User: Which surface does my nanobody cover on its target, a RelE/ParE family toxin from a type II toxin-antitoxin system of Aurantimicrobium?

Target: MTTTIPWIFYVSEVGRPVVQREIEKLKLDRYELVVFERVLLRLEAQDSTWHDSTYLGREIWEARIRLINRQVRVLYSMELEERIHLALLAAVKKTQKVPQQWITLALARRSSWRSRMDERD

Starting nanobody: DVQLVESGGGLVQPGGSLRLSCAASGRYFESRNMGWFRQAPGKEREFVVAISATGKITDAVSLEGRFTISRDNAKNTVYLQINSLRPEDTAVYYCASPRFSVATDLDEADLYYYWGQGTLVTVSS

Modelled complex:
């Protein structure tokens, strides 16, 4: 219960913080930021419900952030050795299903990140 | 968990310059937003300048560009260069970071979760 799994945002091979740039493009206002952060906090503390996240297959999860006027999704993996939630993509969801191209990009980013972690060992 | 430690404060003459440092502990510093605040005796904490992980800089307009932030991700360190020092710049300067580096507006203290202990800058009158 006192152990948390912190959030880390994927950074590309050349050091570009692409997920944080995706979040910056959302232009969250102060109230939206509070909601966004509350979801991340619940997942960090493992105090979430099935409503906060959905399994998408292939070890990719979807954090579900329901704002008043829009729905934001953060695709992430749980990296067990590092003990983190690795945020792989953030976007506004406009349909009921997560687009397949989002899952494809998240998988590619995770593969790139894992390759770098393996090389550091 | 992140620990922040400021250094570089001291006594300076008006018109002088100082460079403050903030060393951060913890993993993945390159993805953190970082900010500088200050607090003069008897006054509320005041935003100075911030830099996001994406390199976006937010300045306090009232400080007339005399405060420049930079970061060195290899050293887990953020810097505050203070130029043209004035007596009203006398304050304890604090380094801070949000719990999650997701906000785009970085100019309010309530957006920050981790705080250093501060370093005192005194500008002689």
């Amino acid at each position: 219960m006192t152990t948390t799994i912190p959030w880390i945002f994927y950074v590309s091979e050349v050091g570009r913080p692409v997920v944080q740039r995706e979040i910056e493009k959302l232009k969250l206002d102060r109230y939206e930021l509070v909601v966004f952060e509350r979801v991340l906090l619940r997942l960090e503390a493992q105090d979430s419900t099935w409503h906060d996240s959905t399994y998408l297959g292939r070890e990719i999860w979807e954090a579900r952030i329901r704002l008043i006027n829009r729905q934001v999704r953060v695709l992430y993996s749980m990296e067990l050795e590092e003990r983190i939630h690795l945020a792989l993509l953030a976007a506004v969801k406009k349909t009921q299903k997560v687009p397949q191209q989002w899952i494809t990009l998240a998988l590619a980013r995770r593969s790139s990140w894992r390759s770098r972690m393996d090389e550091r060992d | 968990d992140v620990q922040l430690v400021e250094s570089g404060g001291g006594l300076v003459q008006p018109g002088g310059s100082l460079r403050l440092s903030c060393a951060a502990s913890g993993r993945y510093f390159e993805s953190r937003n970082m900010g500088w605040f200050r607090q003069a005796p008897g006054k509320e904490r005041e935003f100075v300048v911030a830099i996001s992980a994406t390199g976006k800089i937010t300045d306090a307009v009232s400080l007339e560009g005399r405060f420049t932030i930079s970061r060195d991700n290899a050293k887990n360190t953020v810097y505050l260069q203070i130029n043209s020092l004035r007596p009203e710049d006398t304050a304890v300067y604090y380094c801070a970071s949000p719990r999650f580096s997701v906000a785009t507006d970085l100019d309010e203290a309530d957006l920050y979760y981790y705080w250093g202990q501060g370093t005192l800058v005194t500008v002689s009158s």

Advisor: It covers a helical face and the neighbouring strand. Its CDR3 loop lies across target W7, F9, I23, L33, F36, E37, L40 and L41, with binder R99 forming a salt bridge to target E44. CDR2 meets target P17, Q20, R21 and E24, while CDR1 reaches I8 and V11. Numbering is sequential along each chain, rather than an antibody scheme, and every mutation is in the binder. All structures and changes in binding here are computed, with no measurement to confirm them.

User: What verdict would you give F100L for binding the target?

Advisor: Favourable; predicted binding goes up. This CDR3 phenylalanine lies against target W7, E37, L40, L41 and E44, and leucine keeps all but E44. A smaller, flexible hydrophobic side chain may fit this largely greasy patch more comfortably. F100L enters the baseline, the best design so far.

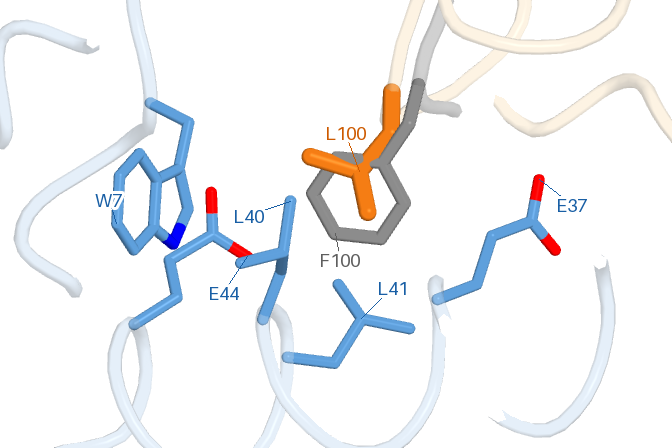
F100L beside target W7, E37, L40, L41 and E44, with the old side chain gray, the new one orange and target residues blue. The close-ups each come from a single predicted structure, whose polar contacts are dashed; the discussion ignores those that don't recur across predictions.

User: How would binding shift if the binder took on L100Y?

Advisor: It is predicted to weaken. Tyrosine keeps leucine's partners and adds a hydrogen bond to target E44, but that apparently does not repay the cost of fitting a ring here. Leucine stays.

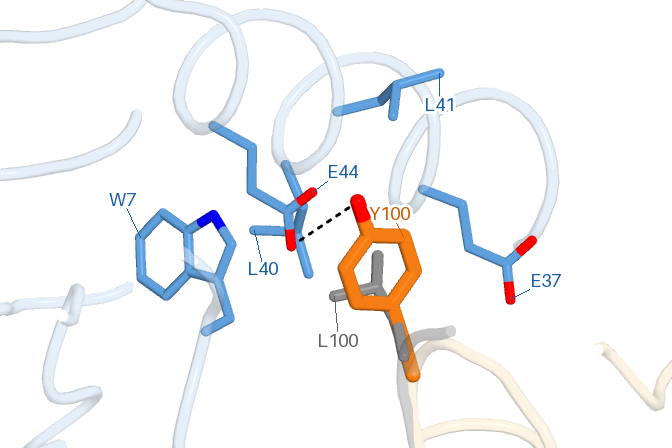
L100Y with target W7, E37, L40, L41 and E44.

User: Would dropping R27W+L100I+V102F+T104Y from the panel mean missing a better binder?

Advisor: No; predicted binding declines sharply. In the baseline, binder V102 nestles among target F9, I23, F36 and E37, T104 touches target E24, and CDR1's R27 sits near the like-charged target R120. The candidate has no reliable modelled placement. The added aromatic bulk may crowd the interface, but no single mutation can be blamed.

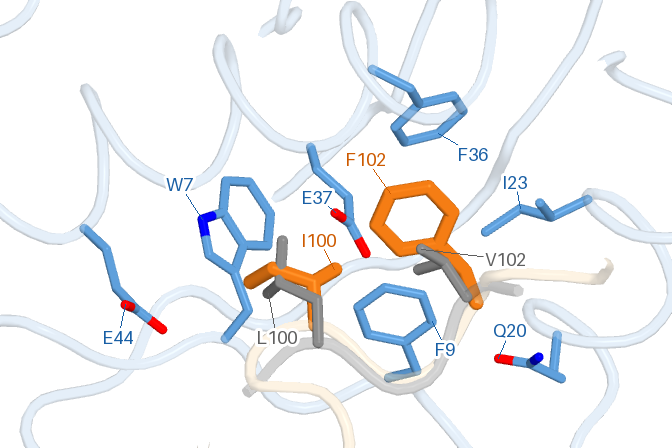
V102F and L100I with target W7, F9, I23, F36 and E37.

User: Is binding diminished in the S31Q+A53R+R99K+L100E variant?

Advisor: Yes, greatly, by prediction, and again the binder's position is uncertain. The baseline has a backbone hydrogen bond between CDR1's S31 and target Q20, and little contact from CDR2's A53. Putting glutamate at 100, among hydrophobic residues and near target E37, is a plausible problem, though it is not isolated.

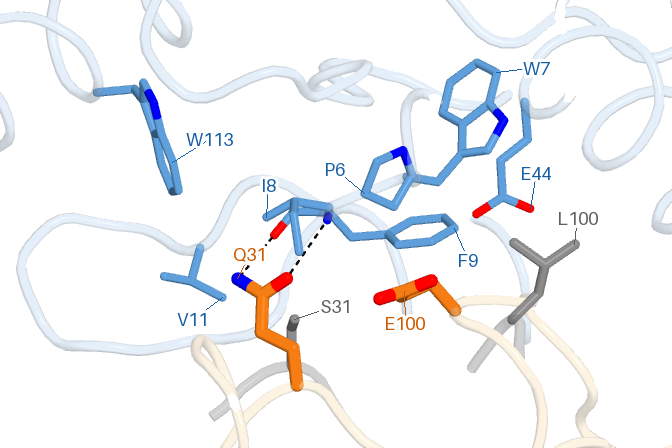
L100E and S31Q with target W7, I8, F9, V11 and E44.

User: Rate R99A+L100P+A103L+L111I as positive, negative or null for affinity.

Advisor: Strongly negative, most likely. The binder shifts on the target. Alanine at 99 gives up the E44 salt bridge, proline at 100 touches target F9 instead of leucine's patch, and residue 103 moves from target L33 to F36. Binder V102 loses F9 and I23, and residue 111 loses its faint contact. CDR3 appears dislodged, so the baseline stands.

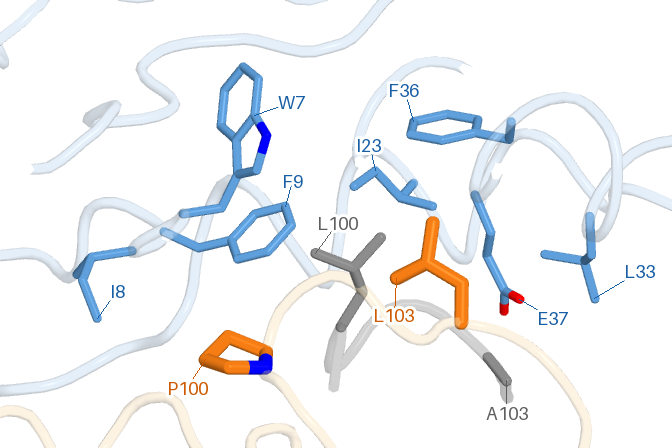
L100P and A103L with target W7, F9, I23, L33 and F36.

User: True or false: the S101N+V102I variant binds less tightly than the baseline.

Advisor: False; it is predicted to bind more tightly. Asparagine keeps the backbone hydrogen bond between residue 101 and target Q20. Isoleucine retains valine's partners and also reaches target L33, while binder A53 settles against target P17. The extra carbon may fill the hydrophobic hollow better, though the credit belongs to the pair. Both join the baseline.

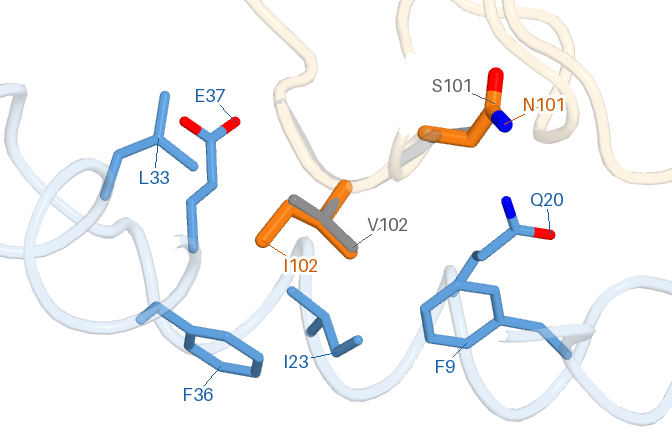
V102I and S101N with target F9, Q20, I23, L33, F36 and E37.

User: What is your verdict on K56T+D110S?

Advisor: Neutral; predicted binding is about flat. Residue 56 in CDR2 only grazes target E24 as either lysine or threonine, and residue 110 in CDR3 makes no lasting contact in either form. Neither mutation is kept.

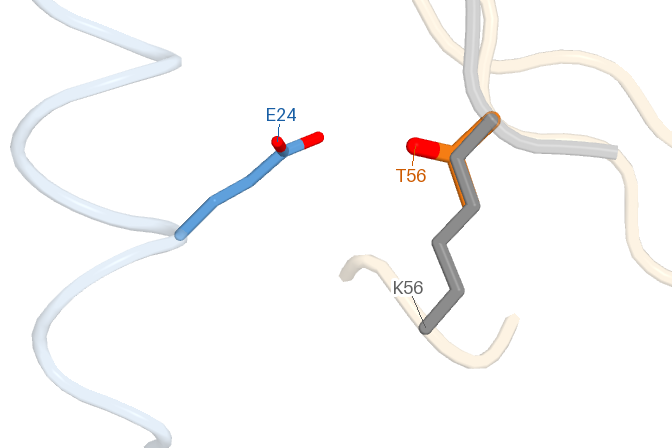
K56T beside target E24.

User: How would binding shift with Y28L+D105G?

Advisor: It would likely weaken a great deal. Leucine in CDR1 still touches target I8, and residue 105 has no stable contact before or after. Elsewhere, binder E30 loses target V11 and binder A103 loses target L33. The smaller side chain or the flexible glycine may unsettle the loops, but the direct contacts do not explain the drop.

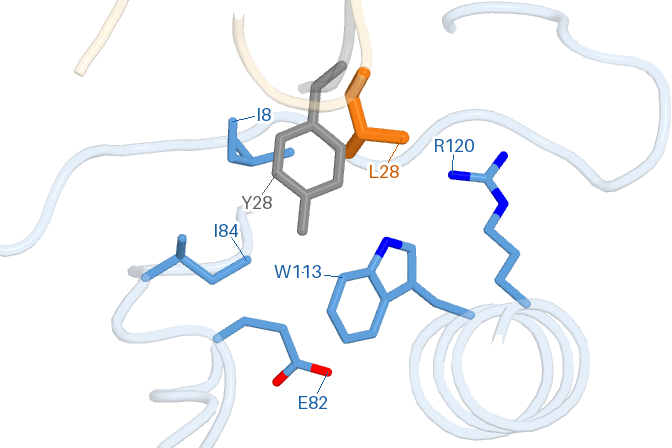
Y28L with target I8, E82, I84, W113 and R120.

User: Would leaving out Y28L+T54I+K56R+L100F cost me a better binder?

Advisor: No; binding is expected to decline. Arginine at 56 gains a salt bridge to target E24, but isoleucine at 54 forfeits threonine's hydrogen bonds to target R21 and E24. Residue 28 leaves target I8, which binder F29 and E30 now touch. Position 100 also returns to phenylalanine, already less favoured than leucine.

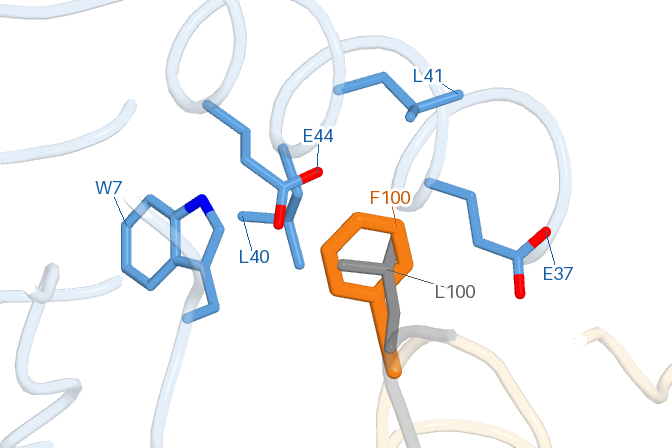
L100F with target W7, E37, L40, L41 and E44.

User: Does T54Q+D105Y diminish binding?

Advisor: Yes, heavily, in the prediction. Binder T54 fits against target P17, Q20 and R21 and hydrogen-bonds to R21 and E24, whereas glutamine keeps only P17. Tyrosine at 105 newly touches target R30 and hydrogen-bonds to the backbone of target L28. Losing threonine's short polar fit may outweigh those gains, though the mutations are not separated.

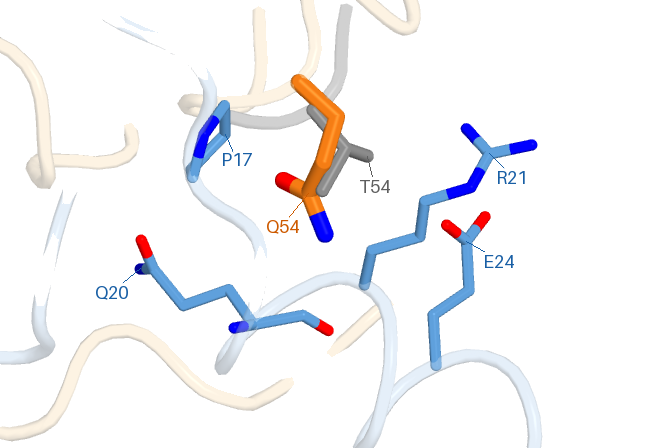
T54Q with target P17, Q20, R21 and E24.

User: Is R99K+L100F+T104R+L111V positive, negative or null for affinity?

Advisor: Very negative, most likely. Lysine preserves the salt bridge to target E44, arginine at 104 trades target E24 for a bridge to E37, and binder D105 pairs with target R30. However, residue 100 loses target W7, and binder residues 103 and 111 lose target L33. Extra charge pairs seem a poor exchange for hydrophobic contact here.

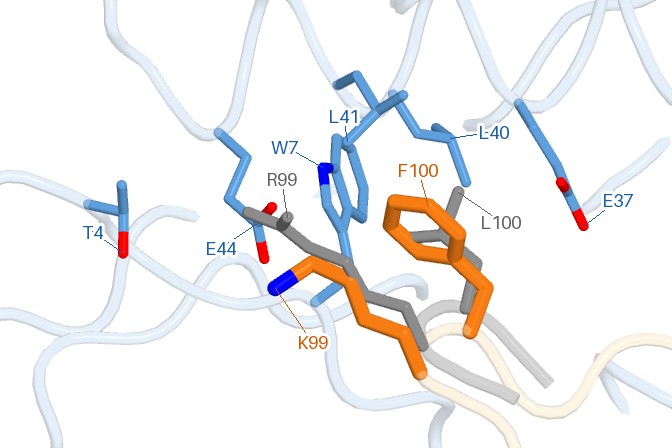
L100F and R99K with target W7, E37, L40, L41 and E44.

User: True or false: S52A+K56T+E108P+A109L binds less tightly than the baseline.

Advisor: False; modelled binding is tighter. Threonine at 56 now hydrogen-bonds to target E24, and binder T54 closes against that residue too. Proline at 108 gives up a salt bridge to target R30, while residues 52 and 109 make no lasting contact. Proline might steady CDR3, but the cause is unresolved, especially as K56T brings no gain alongside D110S. All four are carried forward.

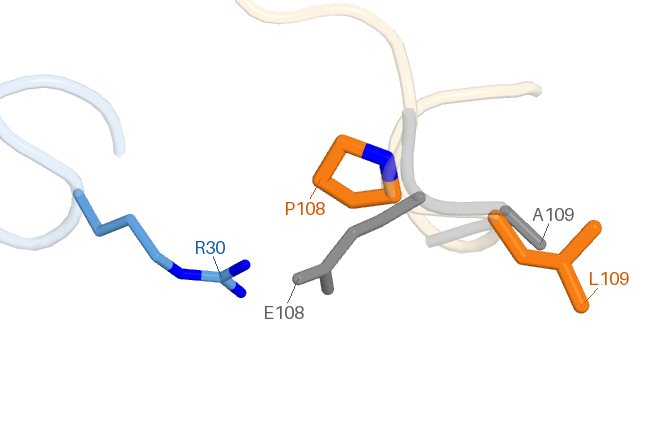
E108P and A109L with target R30.

User: What verdict does T104S get?

Advisor: Neutral; computed binding is essentially level. Serine touches target E24 just as threonine does, suggesting that the methyl group adds little. The baseline keeps threonine.

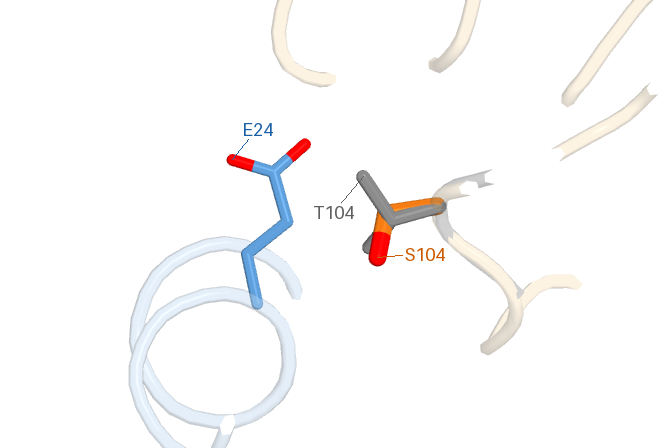
T104S beside target E24.

User: How would binding respond to L100W?

Advisor: It would likely weaken severely. Tryptophan reaches target E44 but loses W7, and in CDR2, T54 loses target Q20 and T56 its hydrogen bond to target E24. The large ring may push the binder out of position, consistent with phenylalanine and tyrosine also trailing leucine.

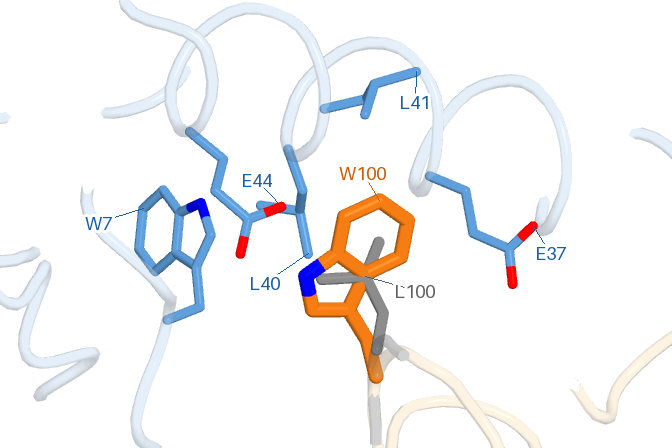
L100W with target W7, E37, L40, L41 and E44.

User: Would I miss a better binder by skipping A53P+P108V?

Advisor: No; predicted binding falls steeply. Proline at 53 presses on target P17 and Q20, which alanine only brushes, and residue 108 remains marginal to target R30. Yet binder I102 loses target L40, and binder A103 moves from target L33 to E24. Moving a proline between the loops may alter their shapes at the expense of central packing.

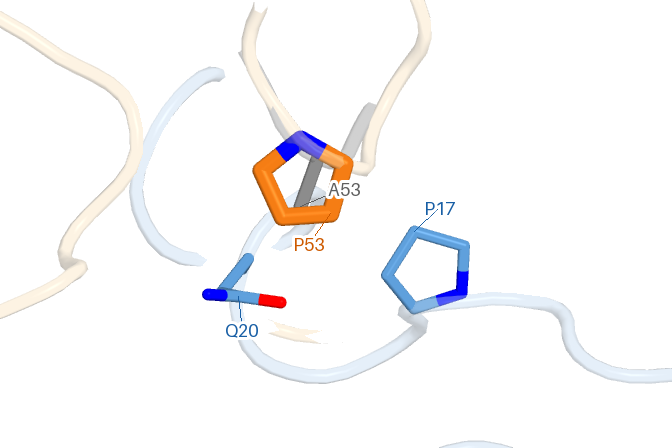
A53P with target P17 and Q20.

User: Is binding diminished with Y28W+T56E+L100I+L111H?

Advisor: Yes, markedly, as modelled. Tryptophan at 28 extends from target I8 to E82, I84, W113 and M117. But glutamate at 56 replaces the hydrogen bond to target E24 with a likely repulsion, isoleucine at 100 loses target W7, and histidine at 111 loses leucine's light contact. The broader CDR1 contact does not rescue this combination.

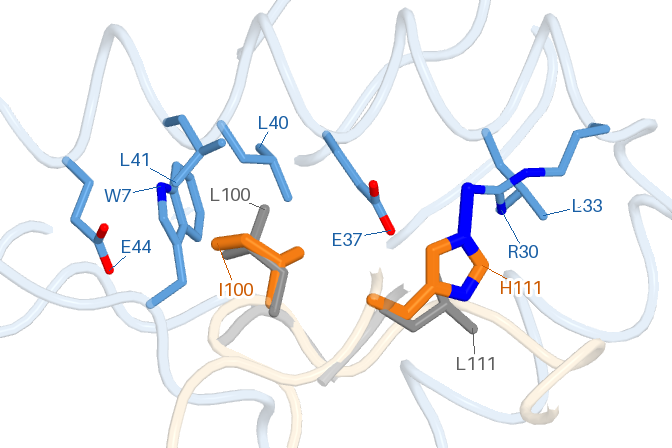
L100I and L111H with target W7, L33, E37, L40 and L41.

User: Which design is best overall, and what does this target want?

Advisor: The best carries S52A+K56T+F100L+S101N+V102I+E108P+A109L. It is predicted to bind far better than the starting nanobody, with a confidently modelled interface.

Final nanobody: DVQLVESGGGLVQPGGSLRLSCAASGRYFESRNMGWFRQAPGKEREFVVAIAATGTITDAVSLEGRFTISRDNAKNTVYLQINSLRPEDTAVYYCASPRLNIATDLDPLDLYYYWGQGTLVTVSS

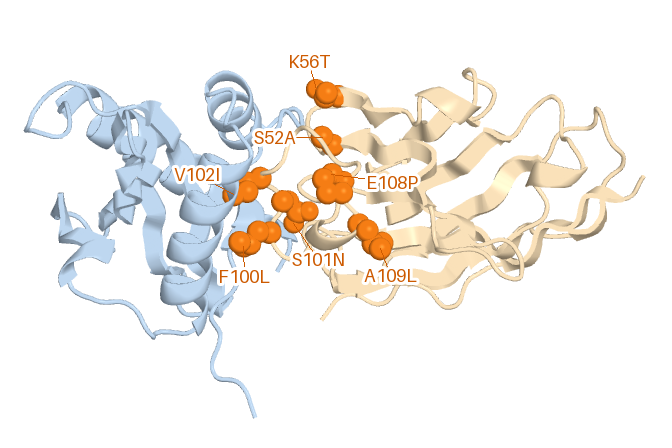
The final complex, with the target pale blue, the binder pale orange and side chains that differ from the start as orange spheres.

The predictions favour a CDR3 centred on medium-sized aliphatic side chains: leucine at 100 against target W7, L40 and L41, and isoleucine at 102 among target F9, I23, L33 and F36. The leucine is best supported, since it beats each aromatic alternative in direct comparison. Around this core, the best design keeps R99 paired with target E44, A103 against target L33, Y28 against target I8, and backbone hydrogen bonds between residues 31 and 101 and target Q20. Short hydroxyl-bearing side chains suit the area around target E24, with threonine at 54 and 56 and either threonine or serine at 104.

The predictions argue against rings at 100 and, less certainly because the evidence comes from combinations, against glutamate at 56 or 100 and replacing Y28 or T54. They give little reward for new salt bridges or hydrogen bonds that come at the cost of the hydrophobic fit.